# A nanobody against the HigA antidote protein

The surface this nanobody covers combines the target's N-terminal loop with a helical patch where hydrophobic side chains lie beside a glutamate. The target is a bacterial addiction module antidote protein of the HigA family.

Target sequence: MSRPAVHPGKILAGELLQLGVSPTELSRLINVPPNRITQIIHGRRNITGDTALRLGHWFRNSAQFWLNLQSAYDISLAEEKAGDEIEKLPVRGDPANTSESPHQRRKMGGGR

Starting nanobody: EVQLVESGGGLVQPGGSLRLSCAASGRTFDINIMAWYRQAPGKGRELVAGIILISLIDYADSVKGRFTISRDNAKNTLYLQMNSLRPEDTAVYYCAARKPGATDGDYFAESYFDYWGQGTLVTVSS

Modelled complex:
Amino acid sequence: MSRPAVHPGKILAGELLQLGVSPTELSRLINVPPNRITQIIHGRRNITGDTALRLGHWFRNSAQFWLNLQSAYDISLAEEKAGDEIEKLPVRGDPANTSESPHQRRKMGGGR
Amino acid sequence: EVQLVESGGGLVQPGGSLRLSCAASGRTFDINIMAWYRQAPGKGRELVAGIILISLIDYADSVKGRFTISRDNAKNTLYLQMNSLRPEDTAVYYCAARKPGATDGDYFAESYFDYWGQGTLVTVSS
């Protein structure tokens, strides 16, 4: 049961829907401009440290939770776009790093 | 620092229902990703259902439509409502929780879970 990471705004939107709290009301409760919350919910704005602290406070969890969701999304998106290309790059300490020898590559997700 | 205690297991006939509970105690504000796992005799442990906060939920295909995971953050309790139970649901059921951490989107991979309960036995048999 694995799934691609979702933008943390999707998780935030789901939580607000279940709580019956609008994005505008949340923005008032945590004292941020309403546009910030709506842009996060629609995946157009990343969660930063200030927003994570305010969400962690209101949700009674942690800023680190929200930032980790953001990091998982960022990595997942980058891997989807460039993961196969990155796997071909050299790794530190591989004998191939000191020459132009082909780097041994995992074939997962490769052309078949 | 986080302790998980399952309850609610028992013997039930096929088609019956059980509700499992998992009480979390200790430093619980850090655990926002929780799951139920099960292990049948002679088999590996498998994910049954996972939840992030209260709204992002995932189920194993074998239990979709029959089992419902839910979480009460005020009580620090995770639930699994099991309906339409079958003999193949017989297993020890484990509650698991993890700290926030960056992942590649596999929030519920078994190796990421730091805290495990002792398990509660569910037997589905005539």

Numbering is sequential along each chain and follows no antibody scheme. Every structure is predicted, and every effect on binding comes from scoring the modelled interface rather than from measurement.

## CDR2 and the helical patch

Problem. Binder Leu53 rests against target Glu15, Phe65 and Trp66, while binder Ser55 touches target Gly14 and Gln18 and hydrogen-bonds to Glu15. What follows from Leu53 to Asp with Ser55 to Arg?

Solution. The calculation disfavors the variant, so the start remains the working design. No reliable pose emerges. Aspartate probably suits neither the aromatic rings nor the like-charged glutamate, though either edit could be responsible.

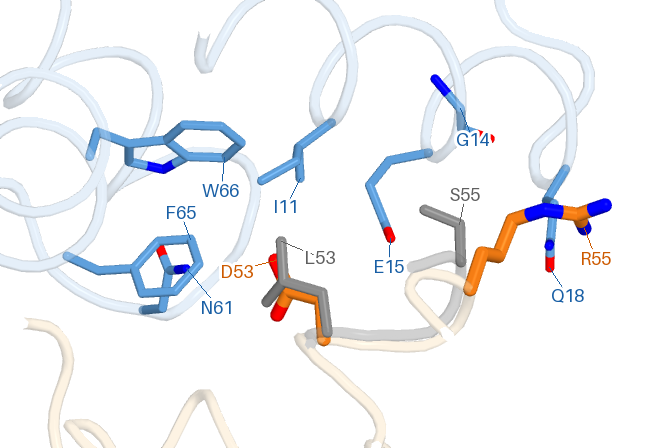
Leu53 to Asp and Ser55 to Arg are laid onto the earlier pose, with old side chains gray, new ones orange and target residues, including Glu15, Phe65 and Trp66, blue. Throughout, dashed lines are the polar contacts of just the one model drawn; the description keeps to bonds found in a majority of the models.

Problem. Binder Leu56 lies against target Arg3 and Ile11. How does Leu56 to Tyr fare?

Solution. It is far superior by the score and becomes the working design. Tyr56 contacts target Val6 and Ile11. Elsewhere, binder Ile33 reaches target Phe65, and binder Tyr107 hydrogen-bonds to the Val6 backbone. The broad ring plausibly covers this hydrophobic spot more fully and helps seat CDR3.

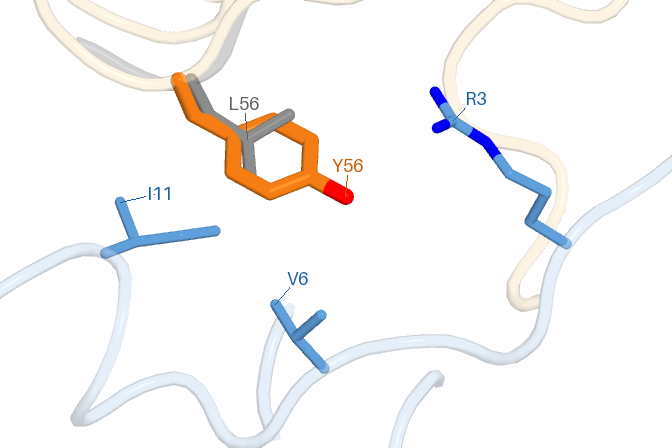
Leu56 to Tyr is shown with target Arg3, Val6 and Ile11.

## CDR3 and CDR2 along the helices

Problem. In CDR3, the backbone of binder Gly101 hydrogen-bonds to target Asn68. What does Gly101 to Thr do?

Solution. The predicted effect is about neutral, and the edit is not kept. Thr101 retains the bond, and the backbone of binder Pro100 also bonds to Asn68. A backbone interaction presumably gains little from an added side chain.

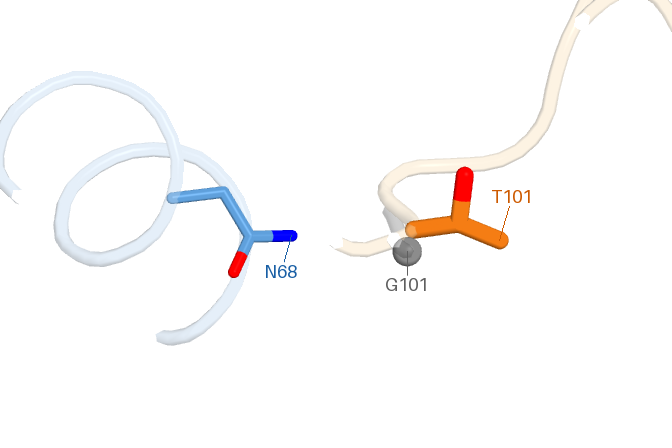
Gly101 to Thr appears beside target Asn68.

Problem. Binder Tyr56 covers target Val6 and Ile11, whereas binder Asp104 has no consistent partner. What happens with Tyr56 to Ile and Asp104 to Ile?

Solution. The pair is strongly disfavored by the calculation, and its placement is uncertain. Losing the ring is a likely cause, given tyrosine's advantage over leucine, but the edit at 104 may contribute.

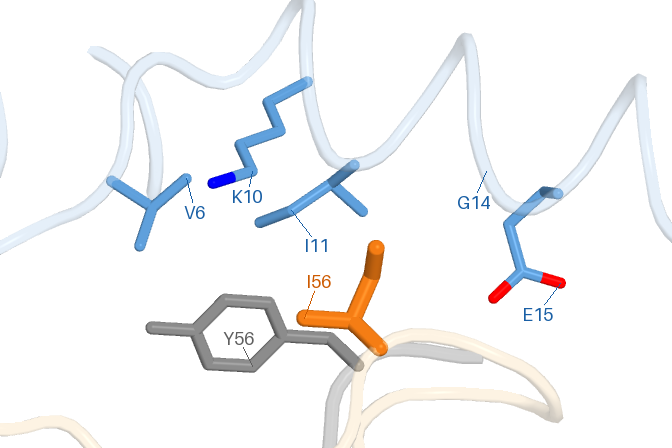
Tyr56 to Ile is drawn near target Val6, Lys10 and Ile11.

Problem. Binder Leu53 meets target Glu15, Phe65 and Trp66, and binder Gly105 grazes target Arg3, Ala5 and Ala72. How do Leu53 to Asn and Gly105 to Glu fare together?

Solution. The predicted effect is large and negative. With no dependable pose, contacts cannot explain it. Polar asparagine may be a poor partner for the aromatic rings, and glutamate may crowd CDR3.

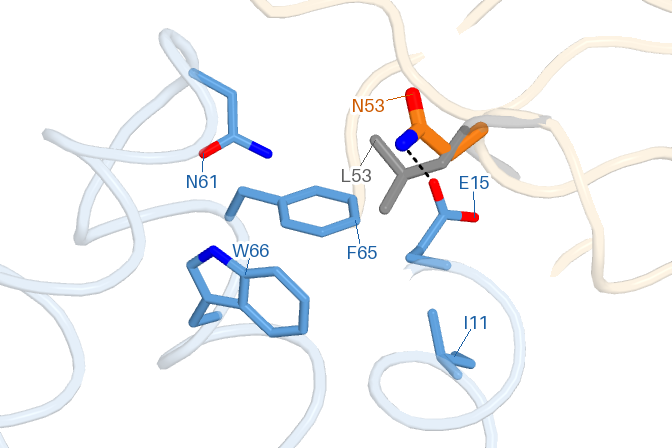
Leu53 to Asn is shown among target Glu15, Phe65 and Trp66.

Problem. Binder Pro100 leans on target Gln64 and Phe65, while binder Ala102 makes no lasting contact. What comes of Pro100 to Val with Ala102 to Pro?

Solution. The calculation favors this variant, and both edits join Tyr56 in the working design. Val100 has no stable partner, but Pro102 meets target Leu69. Binder Asp106 gains a hydrogen bond to the target's Arg3 backbone, and binder Tyr107 trades packing against Leu69 for Val6. In CDR1, Asn32 and Ile33 lose packing against target Asn61 and Phe65, respectively. Moving the rigid proline may reshape CDR3 toward the N-terminal loop, although neither edit is tested alone.

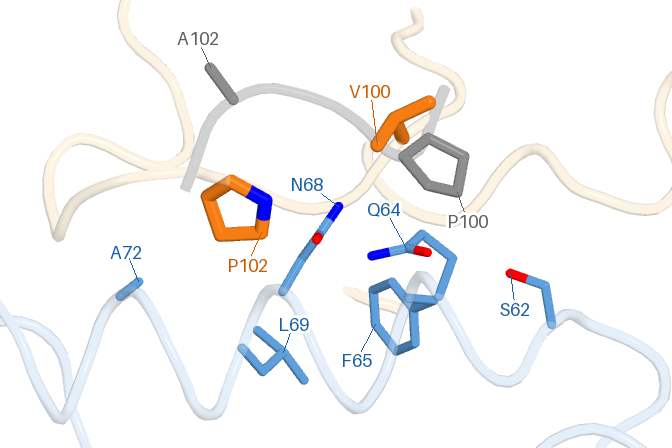
Pro100 to Val and Ala102 to Pro appear with target Gln64, Phe65, Asn68 and Leu69.

## The N-terminal loop and the neighboring helices

Problem. Binder Gly101 now only brushes target Asn68, and binder Gly105 forms a backbone-to-backbone hydrogen bond with target Arg3. What is the effect of Gly101 to Phe with Gly105 to Arg?

Solution. The variant is far inferior by the score. Phe101 contacts target Phe65, Asn68 and Leu69, while Arg105 touches Ala5 without the Arg3 bond. Binder Pro102 leaves Leu69, and binder Asp106 releases target Ser2 and Arg3. The added packing apparently cannot compensate for the disturbed loop.

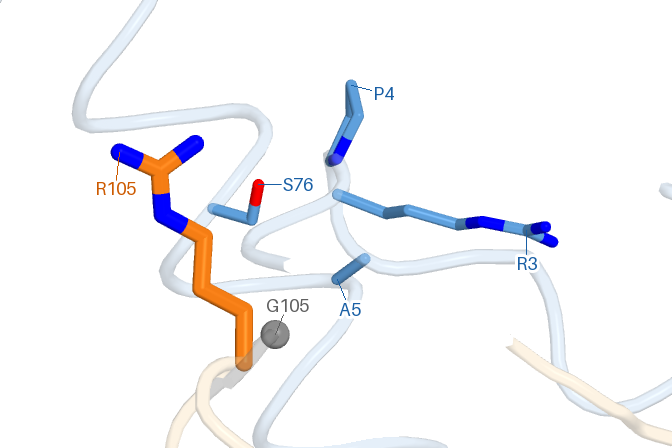
Gly105 to Arg is drawn with target Arg3, Pro4, Ala5 and Ser76.

Problem. In CDR2, Leu53 still contacts target Glu15, Phe65 and Trp66, and Ser55 touches target Gly14 and hydrogen-bonds to Glu15. What about Leu53 to Tyr with Ser55 to Leu?

Solution. The calculation heavily disfavors the pair and finds no convincing pose. Both side chains grow and the serine hydroxyl disappears, so crowding and lost hydrogen bonding are both plausible.

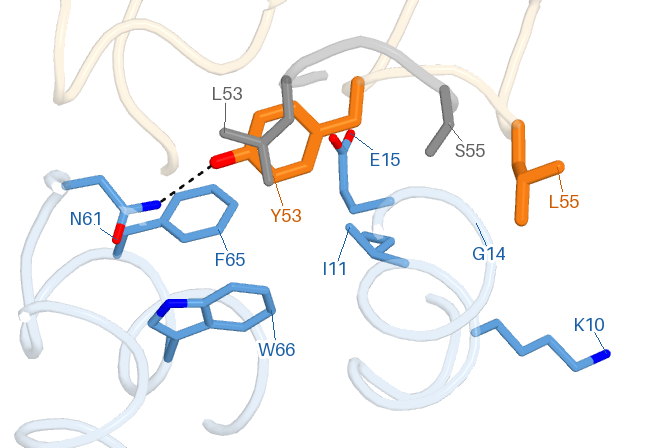
Leu53 to Tyr and Ser55 to Leu are shown near target Gly14, Glu15, Phe65 and Trp66.

Problem. With binder Gly101 skimming target Asn68 and binder Gly105 bonded to target Arg3, how do Gly101 to Tyr and Gly105 to Asp perform?

Solution. Their predicted effect is strongly negative. Tyr101 engages Asn68, and Asp105 touches target Ala5 and hydrogen-bonds to Ser76. However, the bonds to the Arg3 backbone vanish and binder Pro102 loses target Leu69, suggesting that CDR3 is again displaced.

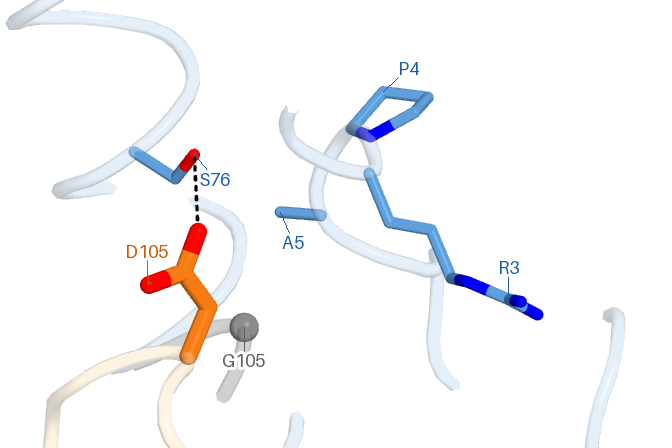
Gly105 to Asp appears with target Arg3, Ala5 and Ser76.

Problem. Binder Asn32 hydrogen-bonds to target Asn61 and touches Phe65, while binder Asp106 touches target Ser2 and bonds to the Arg3 backbone. What follows from Asn32 to Gly with Asp106 to Tyr?

Solution. By the score, this variant is greatly inferior. Gly32 scarcely reaches Phe65, and Tyr106 rests on Arg3 without the hydrogen bond. Binder Val100 gains contacts with target Phe65 and Asn68, but losing polar anchors in both loops probably outweighs them.

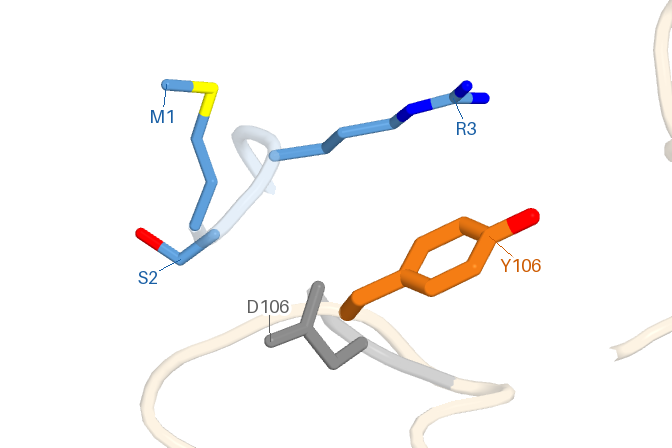
Asp106 to Tyr is drawn beside target Met1, Ser2 and Arg3.

Problem. Binder Ser55 bonds to target Glu15 through both backbone and side chain, and binder Gly105 pairs with the target's Arg3 backbone. What do Ser55 to Ala and Gly105 to Leu do?

Solution. They are sharply disfavored by the calculation. Ala55 keeps its packing and backbone bond but lacks the hydroxyl's bonds. Leu105 touches target Ala5, Ala72 and Ser76, while neither it nor binder Asp106 bonds to Arg3. Either loss could account for the result.

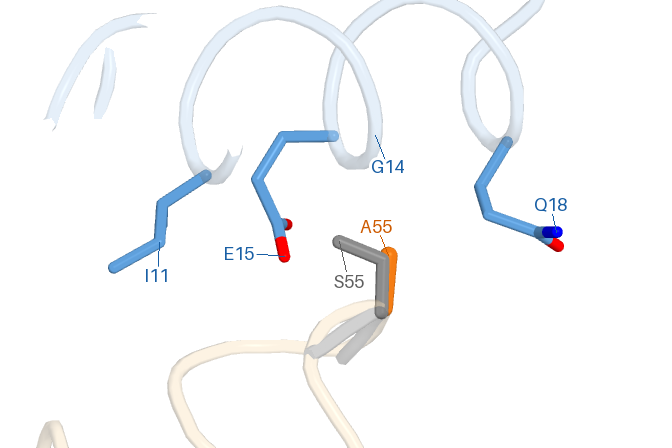
Ser55 to Ala is shown with target Gly14, Glu15 and Gln18.

Problem. Binder Gly101 has only glancing contact with target Asn68. How does Gly101 to Thr fare now that Val100 and Pro102 flank it?

Solution. This time the predicted effect is negative. Thr101 contacts target Phe65, Asn68 and Leu69, but binder Pro102 loses Leu69 and binder Asp106 loses target Ser2 and Arg3. Since this edit is neutral in the earlier loop, the preference for glycine seems to depend on its neighbors, perhaps because proline restricts the preceding residue's backbone.

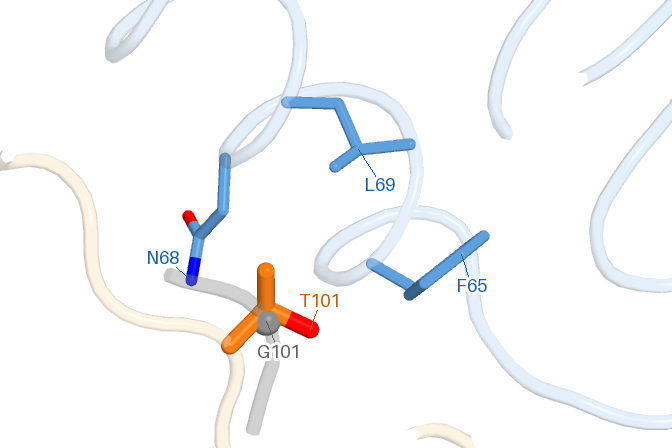
Gly101 to Thr appears against target Phe65, Asn68 and Leu69.

Problem. Binder Gly101 sits lightly by target Asn68, and binder Gly105 holds the target's Arg3 backbone. What results from Gly101 to Ile with Gly105 to Asp?

Solution. The score marks the pair as far inferior. Ile101 meets target Phe65 and Leu69, and Asp105 bonds to target Ser76 instead of Arg3. Binder Pro102 and Asp106 again lose their partners, so new contacts seem to come at the expense of the loop's fit.

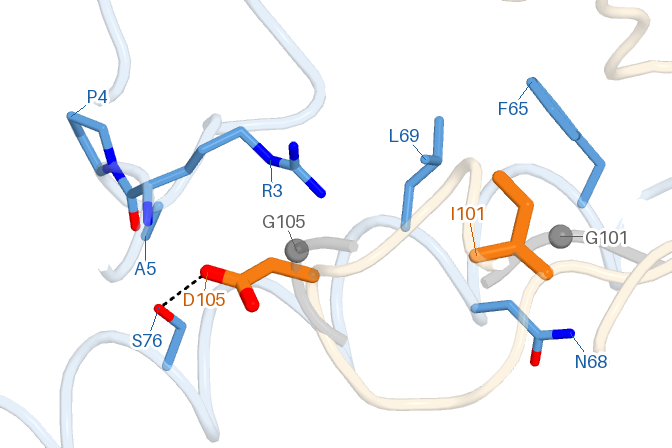
Gly101 to Ile and Gly105 to Asp are drawn with target Arg3, Phe65, Leu69 and Ser76.

Problem. Binder Asn32 engages target Asn61 and Phe65, and binder Gly105 bonds to target Arg3. What happens with Asn32 to Asp and Gly105 to Arg?

Solution. The calculation disfavors the variant. Asp32 preserves its partners, and Arg105 gains a hydrogen bond to target Ser2, packing against Pro4 and Ala5, and a salt bridge to Glu79. Even these apparently fail to replace the lost bonds from binder positions 105 and 106 to Arg3.

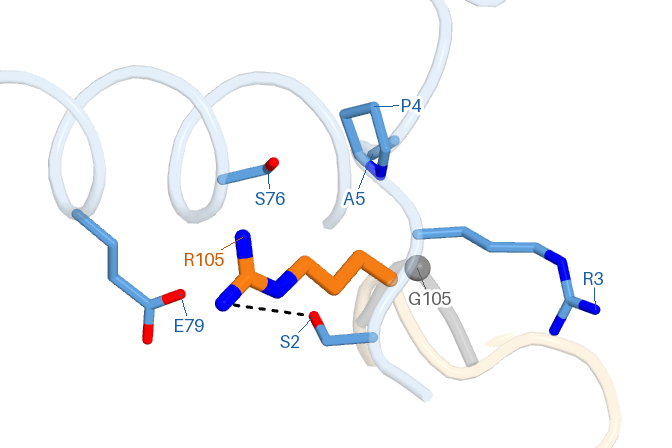
Gly105 to Arg is shown among target Ser2, Arg3, Pro4, Ala5 and Glu79.

Problem. Binder Gly105 lies backbone to backbone with target Arg3. What does Gly105 to His do alone?

Solution. The edit is inferior by the score. His105 touches target Ala5, and both it and binder Asp106 lack the hydrogen bonds to Arg3. This isolates position 105 and suggests that glycine's small size or backbone freedom allows the close approach, consistent with every other replacement here.

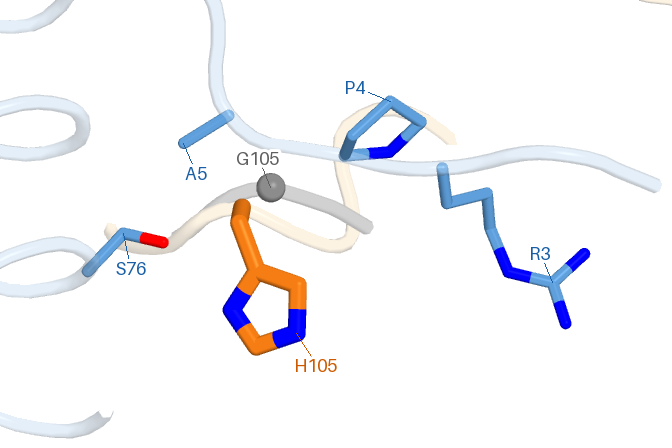
Gly105 to His appears near target Arg3, Pro4 and Ala5.

## CDR1 and the flanks of CDR3

Problem. Binder Ile33 has no persistent contact with the target. What is the effect of Ile33 to Arg?

Solution. The score is essentially unchanged, and the working design keeps isoleucine. Arg33 also finds no regular partner, which may explain the tolerance. Binder Val100 gains target Gln64 and Phe65, while binder Pro102 loses Leu69.

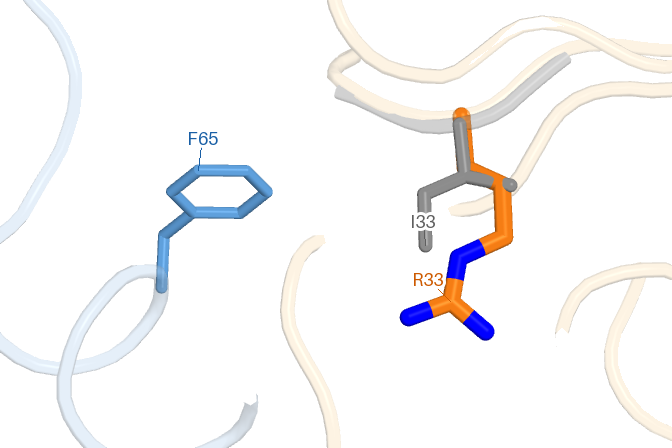
Ile33 to Arg is drawn with target Phe65.

Problem. Binder Val100 lacks a steady partner, while binder Tyr107 contacts target Ala5 and Val6 and hydrogen-bonds to the Val6 backbone. How do Val100 to Tyr and Tyr107 to Trp fare?

Solution. The predicted effect is markedly negative, leaving the variant far behind. Tyr100 touches target Gln64, and Trp107 spreads across target Val6, Ile11, Leu69 and Ala72 without the hydrogen bond. Binder Pro102 and Asp106 lose their contacts. Either larger ring may displace the loop, and the missing hydroxyl at 107 may add to the cost.

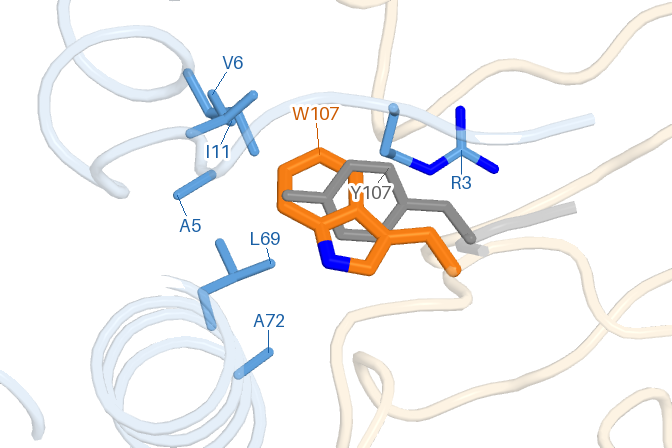
Tyr107 to Trp is shown with target Val6, Ile11, Leu69 and Ala72.

## The whole interface

The best design carries Leu56 to Tyr, Pro100 to Val and Ala102 to Pro. It is far superior to the start by the score, and its interface is predicted with confidence.

Final nanobody: EVQLVESGGGLVQPGGSLRLSCAASGRTFDINIMAWYRQAPGKGRELVAGIILISYIDYADSVKGRFTISRDNAKNTLYLQMNSLRPEDTAVYYCAARKVGPTDGDYFAESYFDYWGQGTLVTVSS

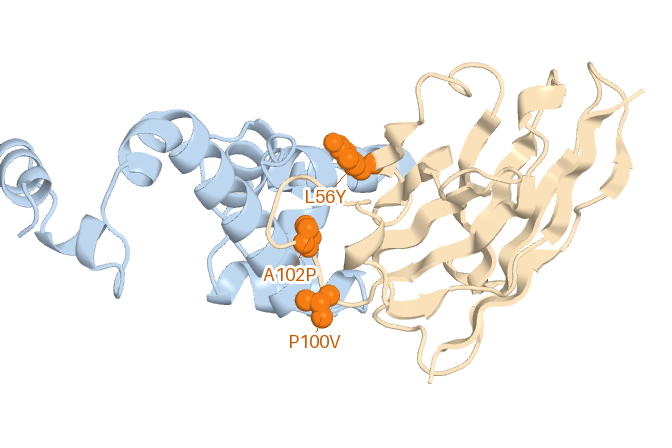
The final complex shows the target in pale blue and the binder in pale orange, with the changed side chains of Tyr56, Val100 and Pro102 as orange spheres.

In CDR2, the predictions favor tyrosine at 56 over target Val6 and Ile11, the clearest gain from a single edit. They also favor leucine at 53 against target Phe65 and Trp66 and a small, hydrogen-bonding serine at 55 beside Glu15, though that evidence comes from paired edits. In CDR1, Asn32 supplies a polar link to target Asn61, while position 33 tolerates arginine.

In CDR3, they favor Val100 and Pro102 together, with glycine at 101 and 105. This arrangement lets binder Gly105 and Asp106 hydrogen-bond to the backbone of target Arg3, and binder Tyr107 to that of Val6. The predictions argue against polar replacements at 53, side chains at the two glycines in this loop, and added bulk that gains contacts by sacrificing hydrogen bonds to the target's N-terminal backbone.